Substitutions in a nanobody against a bacterial Hpt domain

The target is a bacterial protein containing an Hpt (histidine phosphotransfer) domain, and the sequence used here may represent only one domain of it. The binder is a nanobody of 116 residues.

Target sequence: MDFSVPAQRLGLEIEEYIDLIELFLETSETDISGMEKAAVVSDYAALAERSHSLKGSSGNLGLNEIYEKAKQIEANARNNSLEGLDNLLLHIKQQVVAITDSVKAQA

Starting nanobody: QVQLQESGGGLVQAGGSLRLSCAASGNIGSIAAMGWYRQAPGKEREFVAGIYSRYTDYADSVKGRFTISRDNAKNTVYLQMNSLKPEDTAVYYCAARPYNSNDYYWGQGTQVTVSS

A model of the two together, with the target as the first chain:
């Protein structure tokens, strides 16, 4: 993933943006684990809460693919629906891995 | 659409072990979540253990004693129950949720009885 475009759009040096990405990777682990826990027992309220958090943090960093998927999970959870959850969550996890690998390549 | 069959229940003395198995059939796609619940006489059904992808979760009362595992090739979930106590006596139910579904499917239950 090329971090220069989203860093520039936020008015950040790339090193500053990567620092924020590293914080995001930590918080996304918590949100993803919370969504997985909610998925075990169909806890719609917890799912909405964790996906809302991930939507906000990803949106603040211009991580649009994660943002849109978290937004969809949240919307469905607020309607007592798991529609698309398992696919959307899988794709979010893949995107987080890709971001992690890109951070390592920058080091 | 999904049928669940539990096995491995029975009578065991306190401190003993049992391994429950639950096989899913009637496969209409991937199973996203599987788990175990239990119901003692006069009590509400309670969560025991669950597995989603590689994530596992346990009720506090069984942590460190029970282990859930899954064989994806056989669509089977297991509950290894060690250090059993009389309070673990219950009917144990397998539950499964298909991929992208709200629907949970339940097994018929298997009796676990732990004598002192």
């Amino acid at each position: 993933m090329d971090f220069s475009v989203p860093a520039q759009r936020l008015g950040l040096e790339i090193e500053e943006y990567i620092d924020l990405i590293e914080l995001f990777l930590e918080t996304s682990e918590t949100d993803i684990s919370g969504m997985e826990k909610a998925a075990v027992v169909s806890d719609y309220a917890a799912l909405a809460e964790r996906s809302h958090s991930l939507k906000g943090s990803s949106g603040n960093l211009g991580l649009n693919e994660i943002y849109e998927k978290a937004k969809q999970i949240e919307a469905n959870a607020r309607n007592n629906s798991l529609e698309g959850l398992d696919n959307l969550l899988l794709h979010i996890k893949q995107q987080v891995v890709a971001i992690t690998d890109s951070v390592k390549a920058q080091a | 659409q999904v049928q669940l069959q539990e096995s491995g229940g029975g009578l065991v003395q306190a401190g003993g072990s049992l391994r429950l198995s639950c096989a899913a059939s009637g496969n209409i796609g991937s199973i996203a979540a599987m788990g175990w619940y239990r119901q003692a006489p006069g009590k509400e059904r309670e969560f025991v253990a669950g597995i989603y992808s590689r994530y596992t979760d346990y009720a506090d009362s069984v942590k460190g004693r029970f282990t859930i595992s899954r064989d994806n090739a056989k669509n089977t979930v297991y509950l290894q129950m060690n250090s059993l106590k009389p309070e673990d006596t219950a009917v144990y139910y397998c539950a499964a949720r298909p991929y992208n579904s709200n629907d949970y499917y339940w097994g018929q239950g298997t009796q676990v009885t732990v004598s002192s």

The site spans two helical stretches of the target, around E36 to Y44 and L85 to K93, and the loop from N80 to G84. The nanobody meets it mainly through its CDR2 and CDR3 loops, with framework residue F47 resting on target V40 and V41. Numbering is sequential along each chain and follows no antibody scheme. All structures and binding outcomes here are computed, not measured.

The first trial changes the starting nanobody from Y to V at position 55 and Y to L at position 99. The predicted direction for binding is upward. In CDR2, V55 keeps the tyrosine's contacts with target E36 and K37 but gives up V40, which binder Y52 now reaches. In CDR3, L99 lies against target D86 as Y99 did. Neither aromatic ring appears necessary, though the credit cannot be divided. This variant becomes the current lead.

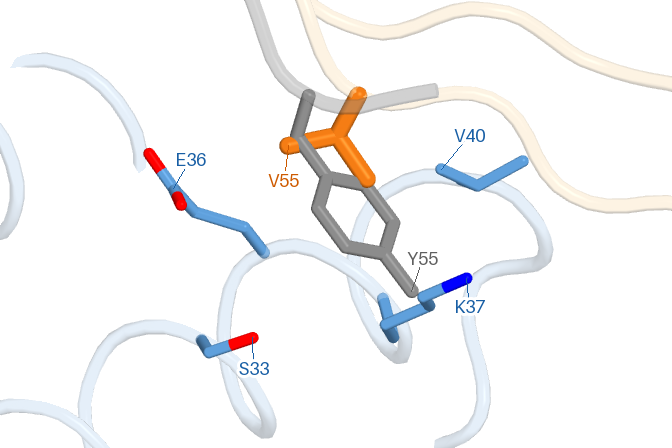
Y to V at position 55 beside target E36, K37 and V40, with the old side chain gray, the new one orange and target residues blue. Only one of the repeated predictions is pictured each time, with dashes for its possible hydrogen bonds; the text counts only contacts that most of the models share.

Trial 2 combines A to V at position 32, Y to Q at 52 and N to S at 102. Together they seem to diminish predicted affinity sharply, and no reliable complex emerges. In the lead, A32 of CDR1 only grazes target D86, but Y52 covers target E36, A39, V40, D86 and L89 and hydrogen-bonds to D86, while N102 of CDR3 hydrogen-bonds to target Y44. Losing either of those roles could be responsible.

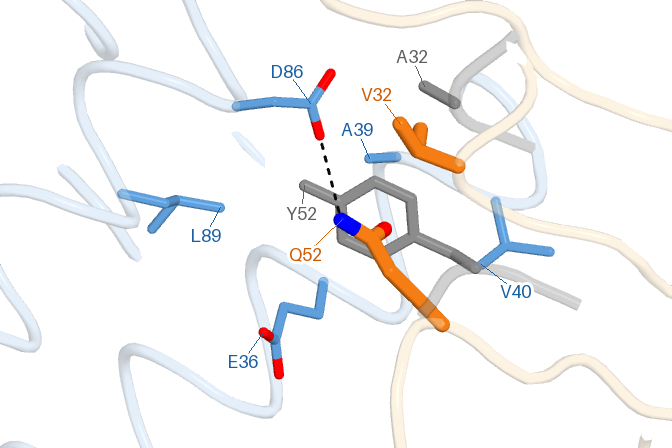
Y to Q at position 52 and A to V at 32, with target E36, A39, V40, D86 and L89.

Trial 3 makes V to Y at position 55, R to M at 97 and N to H at 100. These substitutions greatly reduce predicted affinity, leaving no settled binding mode. In the lead's CDR3, R97 forms a salt bridge with target D86, which uncharged methionine cannot do, and N100 hydrogen-bonds to the target backbone at L85, D86 and N87. Tyrosine at 55 was tolerated at the start, so the CDR3 changes are likelier causes.

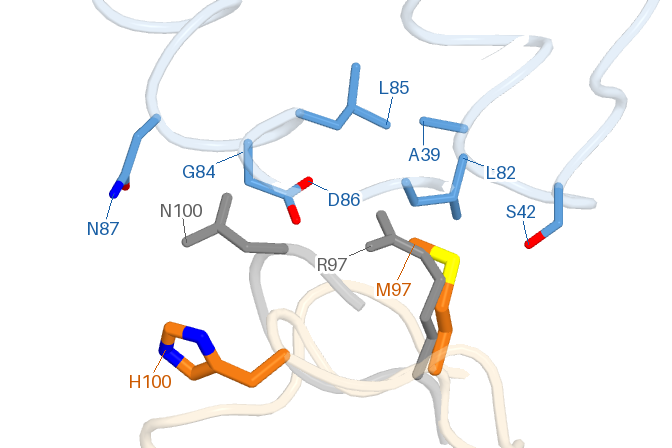
N to H at position 100 and R to M at 97, overlaid on the lead's pose near target L82, G84 and D86.

Trial 4, with N to G at position 100, N to P at 102 and Y to F at 104, gives a predicted affinity loss. G100 keeps its backbone hydrogen bond to target D86 but has no side chain to make the others. P102 still touches target L82 without bonding to Y44, and F104 lacks the hydroxyl that bonded to target S42. Each substitution removes a polar group, and their costs cannot be separated.

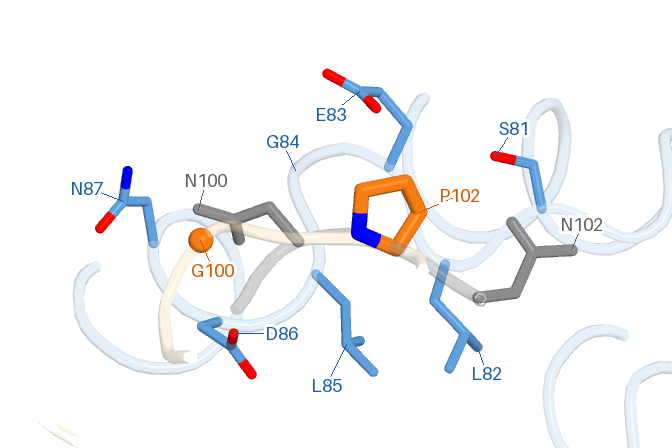
N to G at position 100 and N to P at 102, beside target residues S81 through N87.

Trial 5 tests N to H at position 100 alone. Predicted binding moves steeply downward, and the model cannot place the nanobody with any certainty. Asparagine's small amide can both donate and accept hydrogen bonds along the target backbone from L85 to N87. Histidine is also polar, but its larger ring probably cannot match that geometry. This substitution alone could account for the outcome of trial 3.

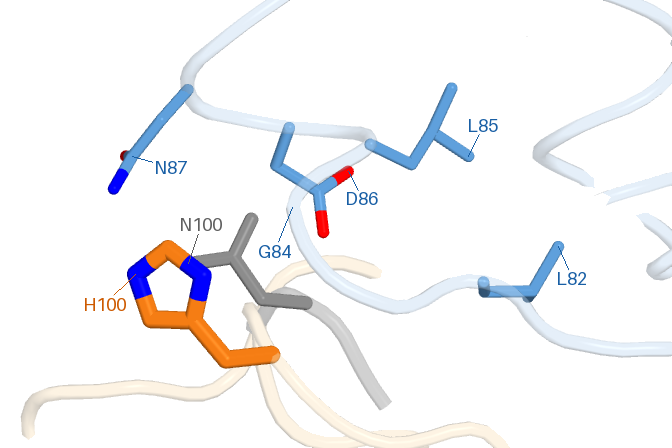
N to H at position 100, overlaid on the lead's pose near target G84, L85, D86 and N87.

Trial 6 brings V to W at position 55, R to M at 97 and N to V at 102. Modelled affinity seems to fall sharply, with no dependable complex to inspect. The variant puts a bulky ring where valine met target E36 and K37, and removes the groups that bonded to target D86 and Y44. Any of these could contribute.

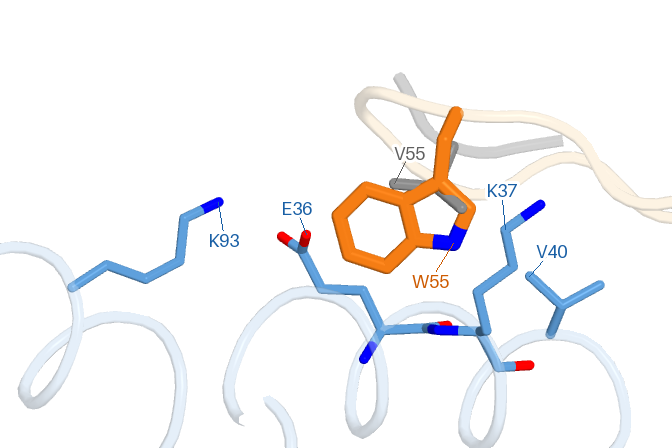
V to W at position 55, overlaid on the lead's pose near target E36, K37, V40 and K93.

In trial 7, the single substitution Y to M at position 52 greatly reduces predicted affinity, and no clear docking survives. Methionine is hydrophobic, but it offers neither a flat ring to span target A39, V40 and L89 nor a hydroxyl for target D86. Hydrophobicity alone appears insufficient here.

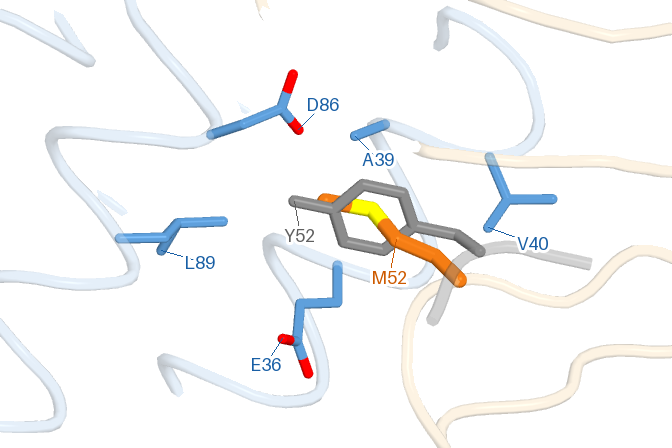
Y to M at position 52, with target E36, A39, V40, D86 and L89.

Trial 8, T to P at position 56, produces a predicted loss of affinity. Threonine only brushes target K37, and proline makes no lasting contact. Its CDR2 neighbors also lose contacts, Y52 with target V40 and V55 with K37, although binder N102 and Y104 gain hydrogen bonds to the target backbone. Proline's restricted backbone may shift CDR2 out of position.

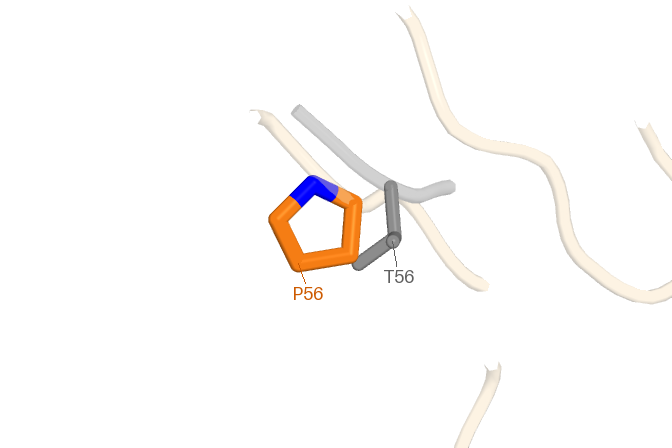
T to P at position 56, with no target residue close enough to be drawn.

Trial 9 joins Y to F at position 52, V to H at 55 and R to D at 97. The computed direction is strongly downward, without a credible bound arrangement. Phenylalanine drops the hydroxyl that bonded to target D86, and aspartate puts a negative charge where arginine paired with that same acid. Both changes plausibly hurt, while the effect of histidine near target E36 and K37 is unknown.

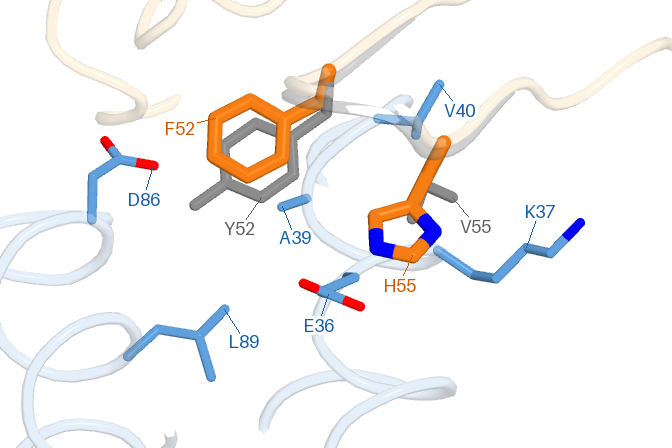
Y to F at position 52 and V to H at 55, overlaid on the lead's pose near target E36, K37, V40 and D86.

Trial 10 introduces D to E at position 57, L to M at 99 and Y to A at 104. The combination seems to enhance predicted affinity. E57 in CDR2 lies against target K37 and V40, and M99 against D86, as their predecessors did. A104 gives up the hydrogen bond to target S42, while binder N102 gains contact with target S81 and a bond to the backbone of L82. A smaller residue at 104 may let CDR3 settle closer, but no substitution is isolated. All three enter the current lead.

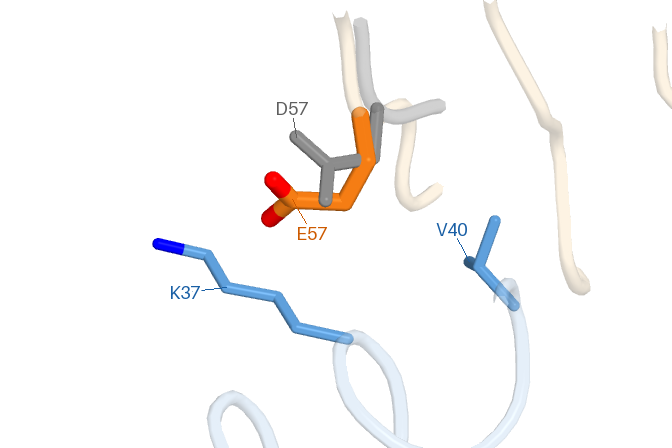
D to E at position 57, with target K37 and V40.

In trial 11, N to K at position 100 and N to S at 102 greatly reduce predicted affinity, and the modelled complex becomes unreliable. Lysine is long and cannot accept hydrogen bonds as N100 can. Serine may be too short to replace N102, which in the lead bonds to target Y44 and the backbone of N80 and L82.

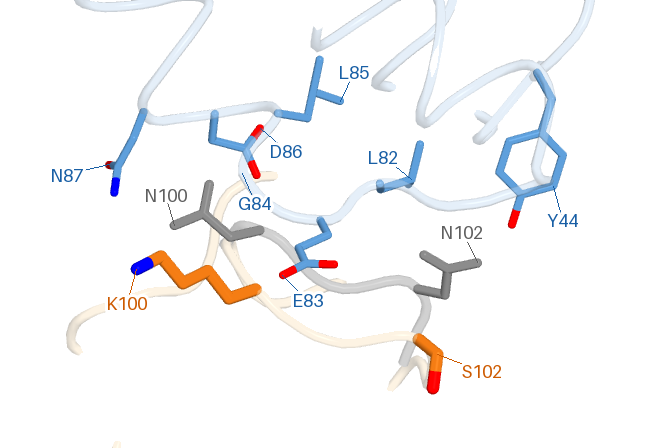
N to K at position 100 and N to S at 102, overlaid on the lead's pose near target Y44 and L82 through N87.

Trial 12, P to V at position 98, yields a predicted affinity gain. Both residues make only glancing contact with target D86, but binder N100 gains a backbone-to-backbone hydrogen bond with target G84. Removing proline's constraint may let CDR3 follow the target loop more closely. V98 joins the current lead.

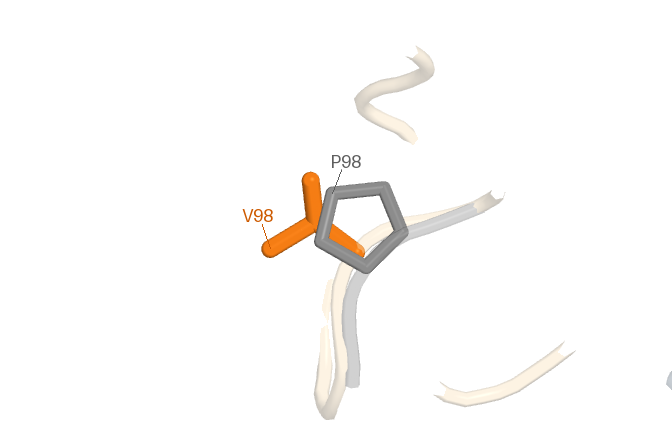
P to V at position 98, with no target residue near enough to be drawn.

Trial 13 makes M to L at position 99, N to D at 102 and A to M at 104. Predicted binding moves in neither direction appreciably. D102 keeps the hydrogen bond to target Y44 but loses those to the backbone of N80 and L82, consistent with its lack of a donor group. L99 rests more fully on target D86, and binder R97 gains a bond to the backbone of target A39, perhaps compensating. M104 makes no persistent contact. The lead is unchanged.

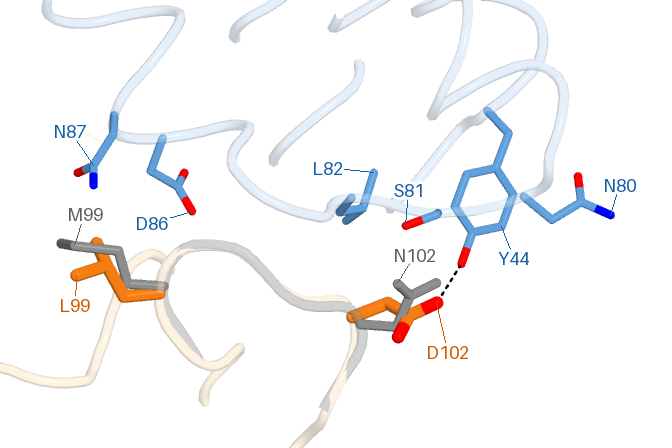
N to D at position 102 and M to L at 99, with target Y44, N80, L82 and D86.

Trial 14 combines Y to F at position 52, M to L at 99 and S to F at 101. These seem to diminish predicted affinity severely, leaving the nanobody's placement unresolved. Leucine at 99 has been tolerated before. Suspicion therefore falls on the lost hydrogen bond from Y52 to target D86, or on a large ring where S101 of CDR3 just skimmed target L82.

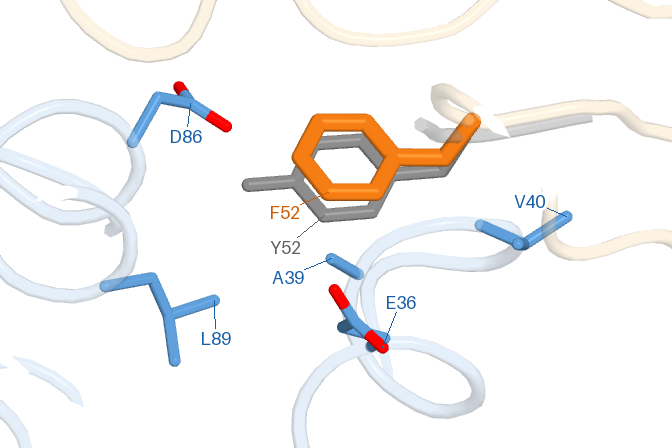
Y to F at position 52, overlaid on the lead's pose near target E36, A39, V40, D86 and L89.

In trial 15, M to L at position 99 and N to D at 102 greatly reduce predicted affinity, and no trustworthy complex forms. Aspartate's inability to donate hydrogen bonds to the target loop may contribute. Yet this variant differs from that of trial 13 only in having alanine at 104, where neither alanine nor methionine steadily touches the target. The contacts do not explain the gap.

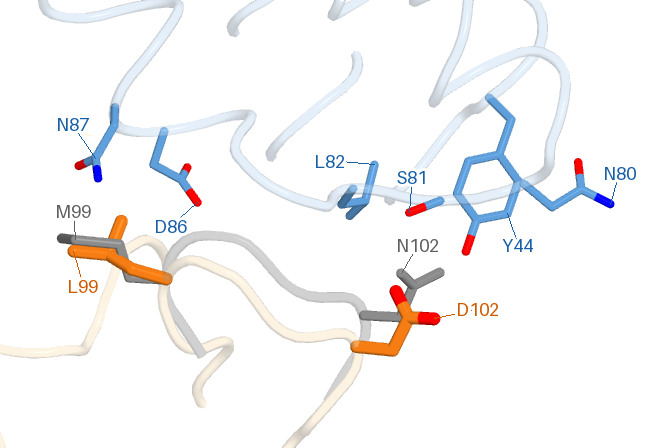
N to D at position 102 and M to L at 99, overlaid on the lead's pose near target Y44, N80, L82 and D86.

Trial 16, with E to R at position 57, R to F at 97 and S to R at 101, gives a large predicted affinity loss and no well-defined complex. It places a positive charge near target K37, removes the salt bridge to target D86 and adds bulk near target L82. Their separate effects are unknown.

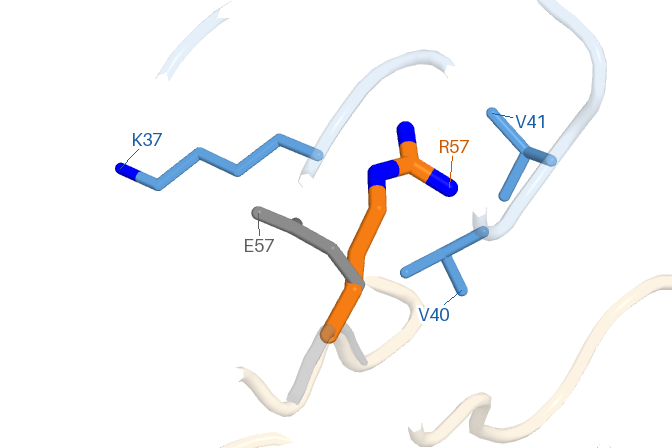
E to R at position 57, overlaid on the lead's pose near target K37, V40 and V41.

The best design overall comes from trial 12. It carries V55, E57, V98, M99 and A104, has a well-defined modelled interface, and is predicted to bind far better than the starting nanobody.

Final nanobody: QVQLQESGGGLVQAGGSLRLSCAASGNIGSIAAMGWYRQAPGKEREFVAGIYSRVTEYADSVKGRFTISRDNAKNTVYLQMNSLKPEDTAVYYCAARVMNSNDAYWGQGTQVTVSS

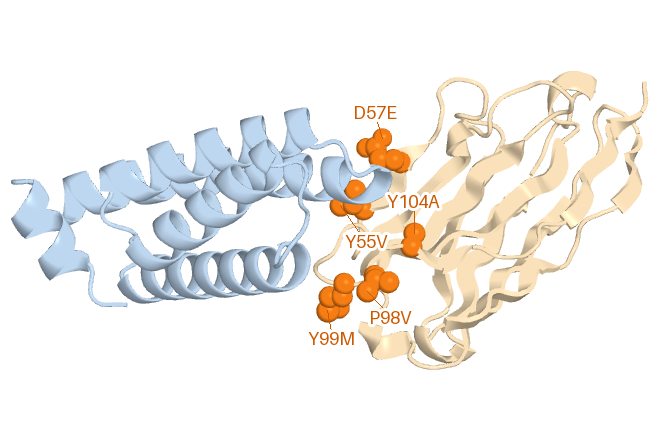
The whole final complex, with the target pale blue, the binder pale orange and the side chains that differ from the start as orange spheres.

For this target, the predictions favor a binder built around target D86, the loop before it and the hydrophobic patch of A39, V40 and V41. Binder position 52 suits tyrosine, with a ring for the patch and a hydroxyl for D86, and position 100 suits asparagine, a small amide that bonds to the target backbone. Single substitutions support both choices. Arginine at 97 for the salt bridge and asparagine at 102 for target Y44 and the loop also appear favored, though they were only replaced alongside other changes, and aspartate at 102 was tolerated in one setting. F47 covers target V40 and V41 but was never varied.

The predicted gains come from the positions around this core: valine in place of proline at 98 and, in combination, valine at 55, glutamate at 57, methionine at 99 and alanine at 104. The predictions argue against proline at 56, methionine at 52 and histidine at 100 and, less directly, against bulky residues at 101 or any substitution that removes a partner of target D86.